# Reading a nanobody interface, edit by edit

The starting design is a nanobody (VHH) that sits against an oxidoreductase C-terminal domain-containing protein from Actinomycetes, mainly through its CDR3 loop. All structures and outcomes here come from a computational model and remain untested by experiment.

Target sequence, possibly one domain of the protein: MSSPPARGPANWSYWYDSRIQFVGVPQADEIRVVWGSVDEHRFVALYRQGDRVTGALAVNGQREIMKYRMQIGRRTSWEEALEFAAKRNAAAPASA

Starting nanobody, numbered sequentially along the chain: QVQLVESGGGSVQAGGSLRLSCAASGSISSFKYLGWFRQAPGKEREGVAALRTGSGSTYYADSVKGRFTVSLDNAKNTVYLQMNSLKPEDTALYYCAAVKGNLSEPLAVIFYNYWGQGTQVTVSA

Here is the predicted structure of the unmutated complex.
């Protein structure tokens, strides 16, 4: 399990009770939340470089982040990854 | 290597104003988003205001809309937070932060990866 590479906020007790997972590389020209809610500490965000998805961060979203591991390894296009996320969110329960 | 340093904090009575500054040691234009965050004792750090460089688009937490204004001076390599009509609830340690990528959630703490050490703002009734 990996966390974001940068220094985090000082209030780690809130994040301590959360499962944080990262796949891929943290350098990105865009970071987009595609599932869940940041405010509810249950989400997945995708990390973009150029036209490819190159990373993903999940907070309390272990099942959801697994869906992106293969795509990140294959450098799936950004548009294709967003279409995948949109289809899965319409079919699966999301937080709130 | 890039360092962010906040200044301008202090004590003020409710209804007063303060202006925070955040100076960068490297080029501030290399960041896509610049933001102000705050943490009151016993609370989690929360997003207050953010600015997208280039476009100048701004984003505010509901609790500060209409009272706070974020701005950027590229020539001075400095981002500002003008805080008007201050309330005791605004008392917190205020942090400047930055990130090099675009964000779908500009006020989300977890996505910022360059941070200052903070400047204290205390608002008395």
């Amino acid at each position: 399990m990996s966390s974001p590479p940068a220094r985090g906020p000082a209030n780690w007790s809130y994040w301590y009770d959360s499962r944080i997972q990262f796949v891929g590389v943290p350098q990105a020209d865009e970071i987009r939340v595609v599932w869940g809610s940041v405010d509810e500490h249950r989400f997945v965000a995708l990390y973009r470089q150029g036209d490819r998805v190159t990373g993903a961060l999940a907070v309390n979203g272990q099942r959801e982040i697994m869906k992106y591991r293969m795509q990140i390894g294959r450098r799936t296009s950004w548009e294709e990854a967003l279409e995948f996320a949109a289809k899965r969110n319409a079919a699966a329960p999301a937080s709130a | 290597q890039v360092q962010l340093v906040e200044s301008g904090g202090g004590s003020v009575q409710a209804g007063g104003s303060l202006r925070l500054s955040c100076a960068a040691s490297g080029s501030i234009s290399s960041f896509k988003y610049l933001g102000w965050f705050r943490q009151a004792p016993g609370k989690e750090r929360e997003g207050v205001a953010a600015l997208r460089t280039g476009s100048g688009s701004t984003y505010y937490a509901d609790s500060v809309k209409g009272r706070f204004t974020v701005s950027l001076d590229n020539a001075k390599n400095t981002v500002y937070l003008q805080m008007n009509s201050l309330k005791p609830e605004d008392t917190a340690l205020y942090y400047c932060a930055a990130v090099k990528g675009n964000l779908s959630e500009p006020l989300a703490v977890i996505f910022y990866n360059y941070w200052g050490q903070g400047t204290q703002v205390t608002v008395s009734a």

The binder's Asn102 and Ser104 form backbone hydrogen bonds along the target strand running from Asp29 to Val33. Further along CDR3, Ala108, Ile110 and Phe111 rest on hydrophobic target residues, while framework Glu44 and Arg45 meet the target's Tyr14, Pro9 and Ala10. Each variant is compared with the working design, the best found up to that point.

## 1. What happens with L103Y and S104F?

The binder's Leu103 touches the target's Ile31, while Ser104 hydrogen-bonds to the backbone of Ile31 and Val33 and lies against Arg32. The pair is predicted to impair binding severely. No reliable pose emerges, perhaps because adjacent aromatic rings crowd the strand.

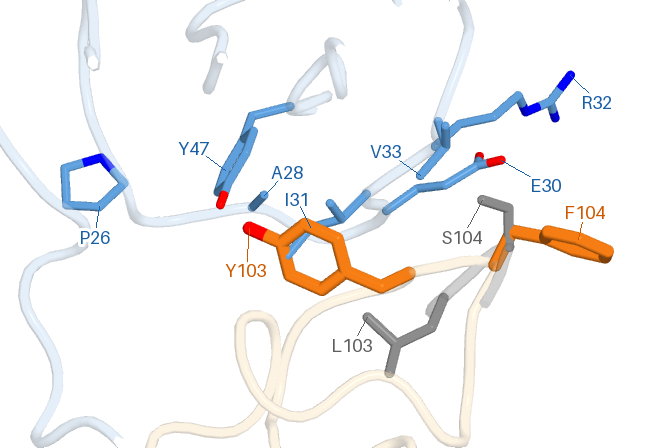
L103Y and S104F, overlaid on the earlier pose near target Ile31, Arg32 and Val33, with old side chains gray, new ones orange and target residues blue. Throughout, dashed lines are the polar contacts of just the one model drawn; some don't hold up in repeat predictions, and the text doesn't count them.

## 2. How do I110V and F111L fare?

Ile110 touches the target's Trp15 and Leu57, and Phe111 nestles among Ile31, Val33, Phe43, Ala45 and Leu57. The variant is expected to be a weaker binder. The pose moves, and although Val110 adds Phe43, Leu111 retains only Ile31. Leucine probably fills this hydrophobic patch less well than a ring.

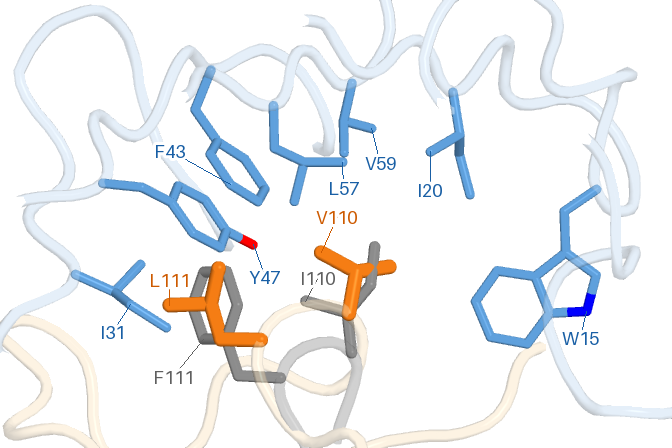
I110V and F111L beside target Trp15, Ile31, Phe43 and Leu57.

## 3. What do N102M and A108W do?

Asn102 pairs its backbone with the target's Asp29 and Ile31 and touches Glu30, while Ala108 meets Val38. The change is computed to be unfavorable. Met102 keeps the same contacts, and Trp108 reaches Tyr14, Trp15 and His41 and hydrogen-bonds to the Val38 backbone. These added contacts leave the decline unexplained.

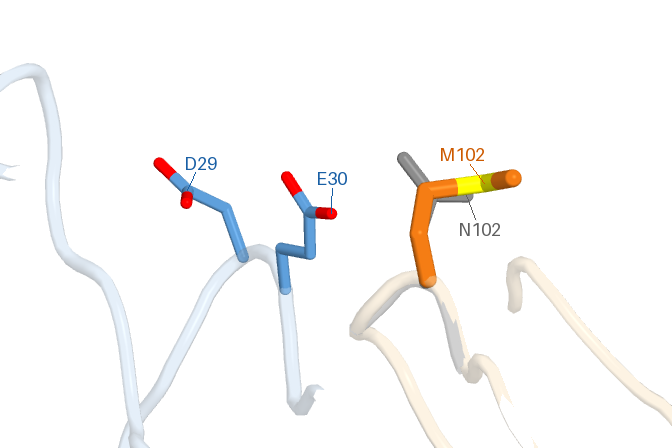
N102M beside target Asp29 and Glu30.

## 4. What follows from S104F and N113T?

Ser104 bonds to the target strand, whereas Asn113 has no lasting target contact. Together the edits are predicted to impair binding. Phe104 leans on Glu30 and Arg32 but loses the hydrogen bonds to Ile31 and Val33, a likely cost. Thr113 makes no steady contact, and the binder's Phe111 picks up Val38.

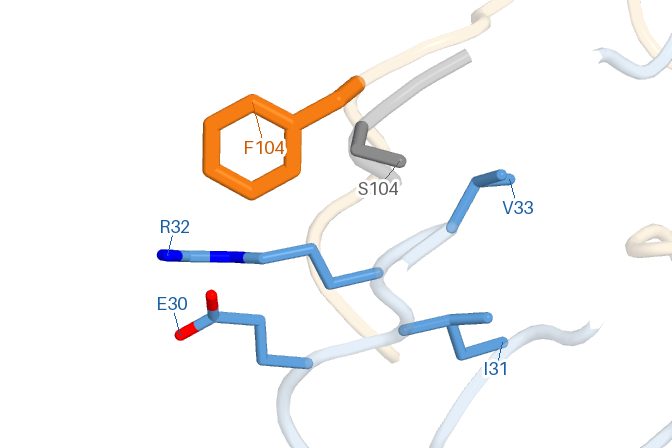
S104F with target Glu30, Ile31, Arg32 and Val33.

## 5. How does the design respond to F111Y and N113Q?

Phe111 occupies the target's hydrophobic patch, and Asn113 has no steady partner. A much weaker binder is expected, and its placement is uncertain. Tyrosine's hydroxyl may be costly to bury among nonpolar side chains, though the edit at 113 could contribute.

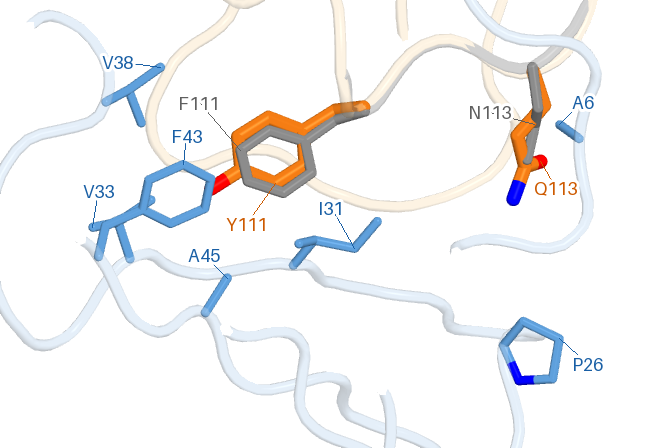
F111Y and N113Q, overlaid on the earlier pose near target Ile31, Val33, Phe43 and Ala45.

## 6. What comes of N102A and V109A?

Asn102 lies along the target's Asp29, Glu30 and Ile31, while Val109 makes no persistent target contact. The pair is predicted to improve binding, and it enters the working design. Ala102 keeps the same contacts, so the asparagine amide appears dispensable, and Ala109 still has no steady partner. The contacts do not reveal which edit helps or why.

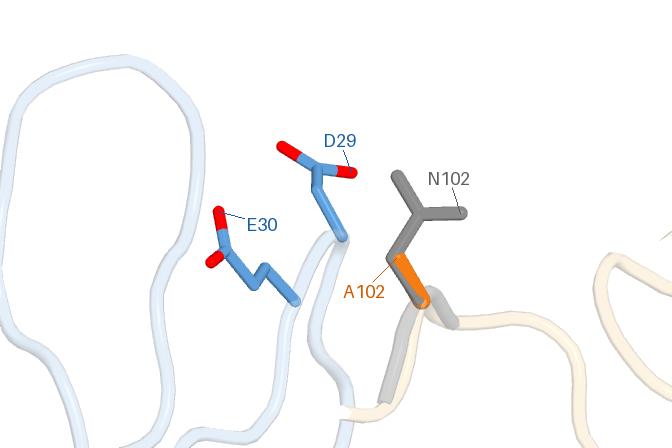
N102A next to target Asp29 and Glu30.

## 7. What is the effect of A108G and F111D?

Ala108 touches the target's Val38, and Phe111 covers the neighboring hydrophobic patch. This combination is computed to be highly unfavorable, leaving no dependable pose. Aspartate would put a charge on a greasy surface, and glycine may loosen the loop.

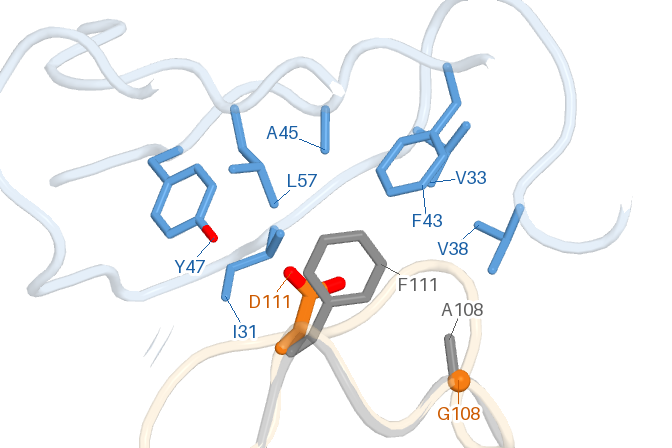
A108G and F111D, overlaid on the earlier pose near target Ile31, Val33, Val38 and Phe43.

## 8. Where do S104T and N113G lead?

Ser104 bonds to the target's Ile31 and Val33, and Asn113 has no regular partner. The result is expected to be a weaker binder. Thr104 preserves serine's contacts, and Gly113 only grazes the target's Pro5. Threonine's extra methyl or glycine's flexibility could be responsible, but the contacts show no clear cause.

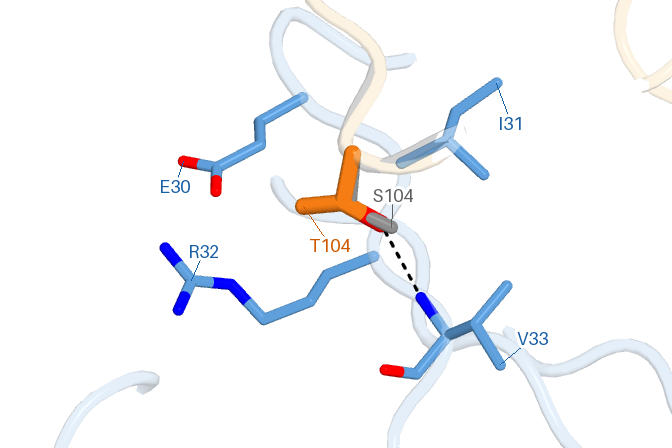
S104T alongside target Glu30, Ile31, Arg32 and Val33.

## 9. What about G101H with S104T?

Gly101 brushes the target's Ala28, Asp29 and Glu30, and Ser104 bonds further along the strand. Binding is predicted to be greatly impaired. His101 settles against Asp29 and Ile31 and Thr104 keeps the hydrogen bonds, but the binder's Phe111 loses Leu57. The added bulk may disturb how the loop sits.

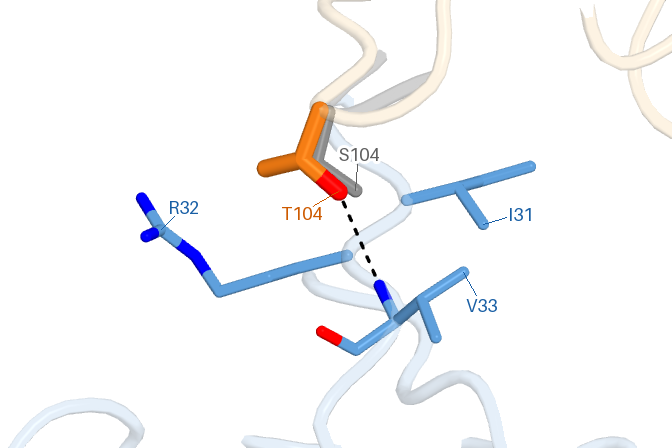
S104T near target Ile31, Arg32 and Val33.

## 10. How do S104T and E105Q turn out?

Ser104 holds the target strand, and Glu105 rests on Val33. These edits are computed to be strongly unfavorable. The binder shifts, leaving Thr104 just skimming Ile31 and Gln105 just skimming Val38, which Phe111 now touches too. The lost strand pairing probably matters, although threonine maintains it in variants 8 and 9.

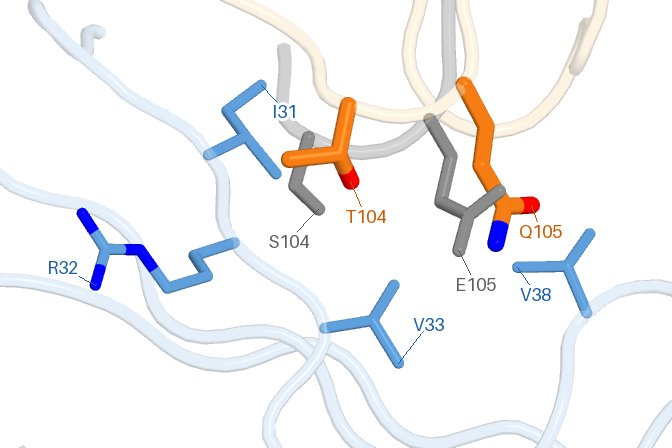
S104T and E105Q with target Ile31, Arg32, Val33 and Val38.

## 11. What results from S104T and Y112L?

Ser104 bonds to the target's Ile31 and Val33, while Tyr112 has no sustained target contact. The variant is expected to be a far weaker binder, with no trustworthy pose. Tyr112 might support the loop from within the nanobody, but its role cannot be separated from the threonine edit.

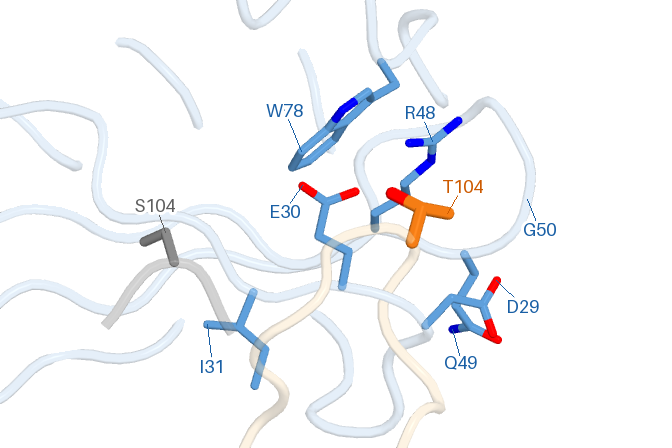
S104T, overlaid on the earlier pose near target Asp29, Glu30 and Ile31.

## 12. What do S104I and A108M bring?

Ser104 lies along the target's Ile31, Arg32 and Val33, and Ala108 meets Val38. The pair is predicted to impair binding sharply, and the model finds no convincing placement. Isoleucine has no hydroxyl to offer the strand, and both larger side chains may hinder a close approach.

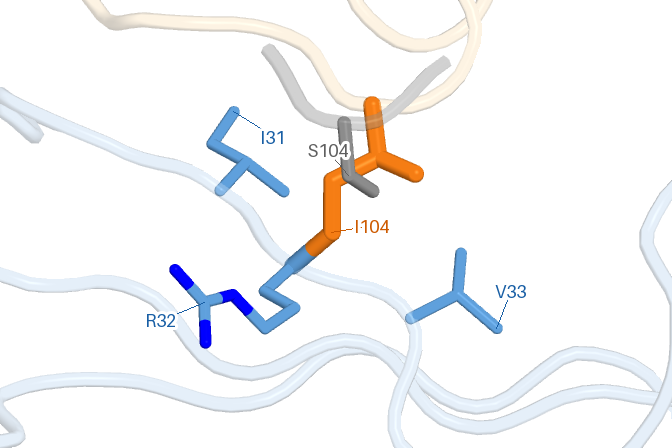
S104I by target Ile31, Arg32 and Val33.

## 13. How do G101E and L103F play out?

Gly101 lightly touches the target's Ala28, Asp29 and Glu30, and Leu103 contacts Ile31. The computed effect is very unfavorable, with the pose unresolved. Glutamate could be repelled by the acidic Asp29 and Glu30, while phenylalanine may fit poorly against Ile31.

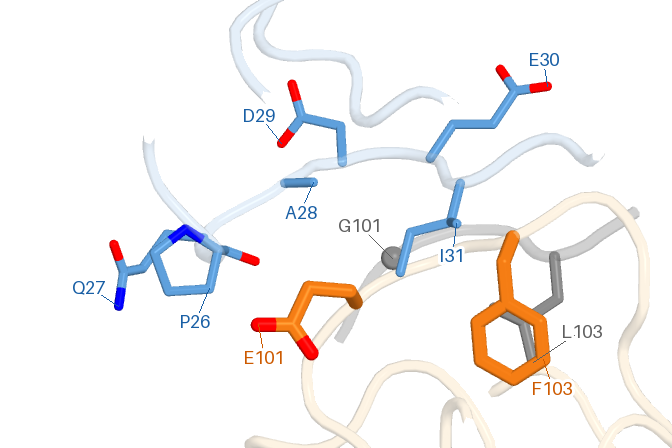
G101E and L103F near target Ala28, Asp29, Glu30 and Ile31.

## 14. What happens with A102L and Y112H?

Ala102 pairs with the target's Asp29 and Ile31 and touches Glu30, while Tyr112 has no steady target partner. A far weaker binder is expected. With no reliable pose the cause stays open: leucine may sit awkwardly by the strand, or the loop may miss its tyrosine.

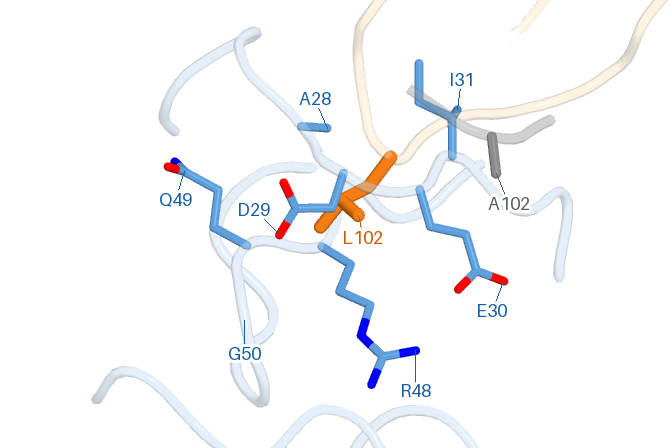
A102L, overlaid on the earlier pose near target Asp29, Glu30 and Ile31.

## 15. How does the design respond to G101A and A102V?

Gly101 makes only glancing contact with the target's Ala28 to Glu30, and Ala102 pairs with the strand. The edits are computed to be favorable, and both join the working design. Ala101 rests against Asp29, Glu30 and Ile31, while Val102 retains the backbone bonds and the Glu30 contact. Alanine's methyl plausibly fills a small gap, and valine's preference for extended backbones may steady the pairing.

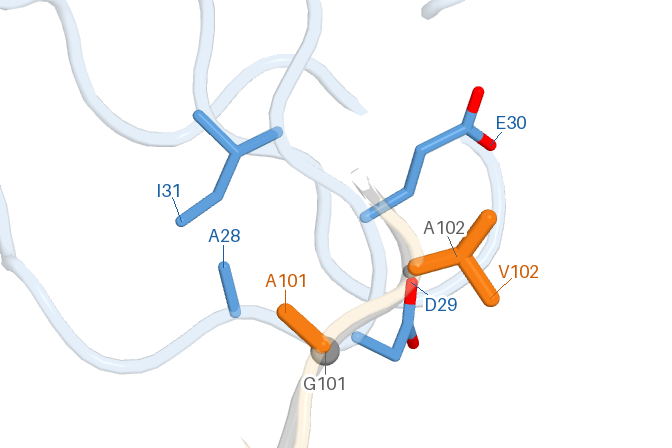
G101A and A102V along target Ala28, Asp29, Glu30 and Ile31.

## 16. What is the effect of A101S and S104V?

Ala101 touches the target's Asp29, Glu30 and Ile31, and Ser104 bonds to Ile31 and Val33. The pair is predicted to impair binding substantially. In a shifted pose, Ser101 hydrogen-bonds to the Ala28 backbone, but Val104 keeps only its Arg32 contact. The binder's Glu105 trades Val33 for Val38, which Phe111 also reaches. The new bond apparently cannot offset the lost pairing.

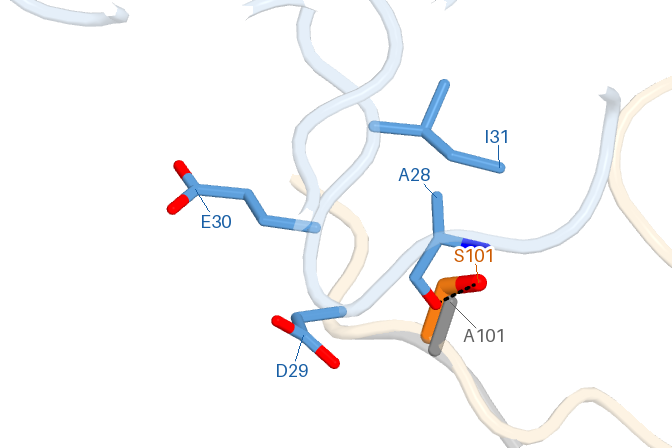
A101S beside target Ala28, Asp29, Glu30 and Ile31.

## 17. What comes of S57T and V102P?

Ser57, in the binder's CDR2, has no stable target contact, while Val102 bonds to the backbone of the target's Asp29 and Ile31. This variant is expected to be a much weaker binder. Pro102 keeps the Ile31 bond but loses the one to Asp29, and Ala101 loses its Asp29 contact. Since Thr57 still makes no steady contact, proline's lack of a backbone NH is the likelier cause.

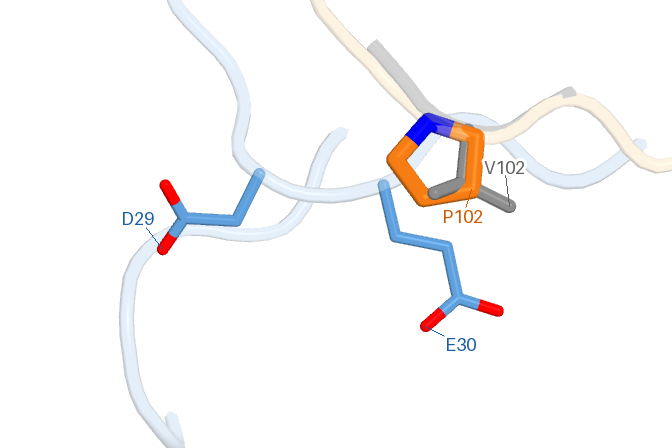
V102P against target Asp29 and Glu30.

## 18. How do E105I and A108L fare?

Glu105 touches the target's Val33, and Ala108 touches Val38. The change is computed to be unfavorable. Ile105 adds Val38, Leu108 adds Phe43 and Ala101 gains Ala28, but Ile110 and Phe111 both lose Phe43. Framework Glu44 also loses the working design's hydrogen bond to the target's His41. The larger side chains seem to displace existing contacts.

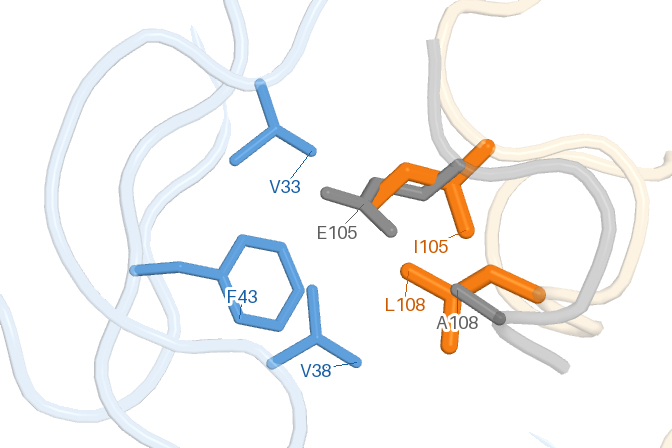
E105I and A108L with target Val33, Val38 and Phe43.

## What does this target want from a binder?

The best design overall is variant 15, which differs from the start by G101A, N102V and V109A. It is expected to be a much stronger binder, and its interface is modelled with confidence.

Final sequence: QVQLVESGGGSVQAGGSLRLSCAASGSISSFKYLGWFRQAPGKEREGVAALRTGSGSTYYADSVKGRFTVSLDNAKNTVYLQMNSLKPEDTALYYCAAVKAVLSEPLAAIFYNYWGQGTQVTVSA

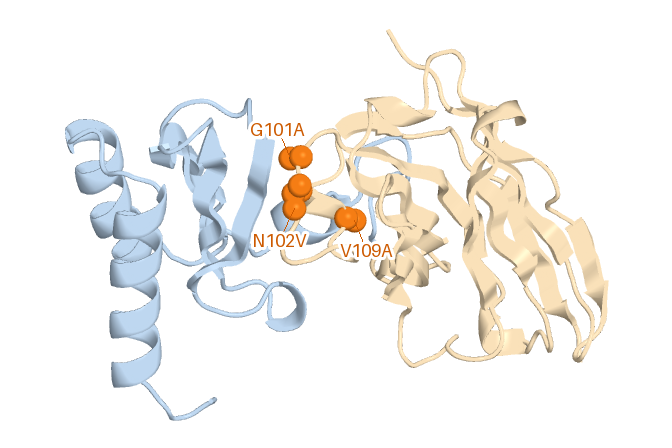
The final complex, with the target pale blue, the binder pale orange and side chains that differ from the start as orange spheres.

The predictions favor a CDR3 that pairs closely with the target strand from Asp29 to Val33. A small alanine suits binder position 101, and a compact alanine or valine suits 102, where the backbone NH should stay available. Leu103 on the target's Ile31 and Glu105 on Val33 are best retained. So is Ser104, small and able to hydrogen-bond: every variant replacing it fares worse, though always alongside another edit.

They also favor Phe111 on the hydrophobic patch formed by the target's Ile31, Val33, Phe43 and Ala45. Beside it, Ile110 meets Asn11, Phe43 and Leu57, and a small Ala108 meets Val38. The framework adds support, with Glu44 bonding to the target's His41 and Arg45 and Trp115 resting on Ala10.

The predictions disfavor bulky or acidic residues at 101, proline at 102, aromatic rings at 103 or 104, larger side chains at 108, and smaller or more polar ones at 111. Variants replacing Tyr112 or Asn113 also decline, although neither residue steadily touches the target. Because the edits come in pairs, these preferences are inferences, but they suggest that preserving strand pairing and hydrophobic fit matters more than adding contacts.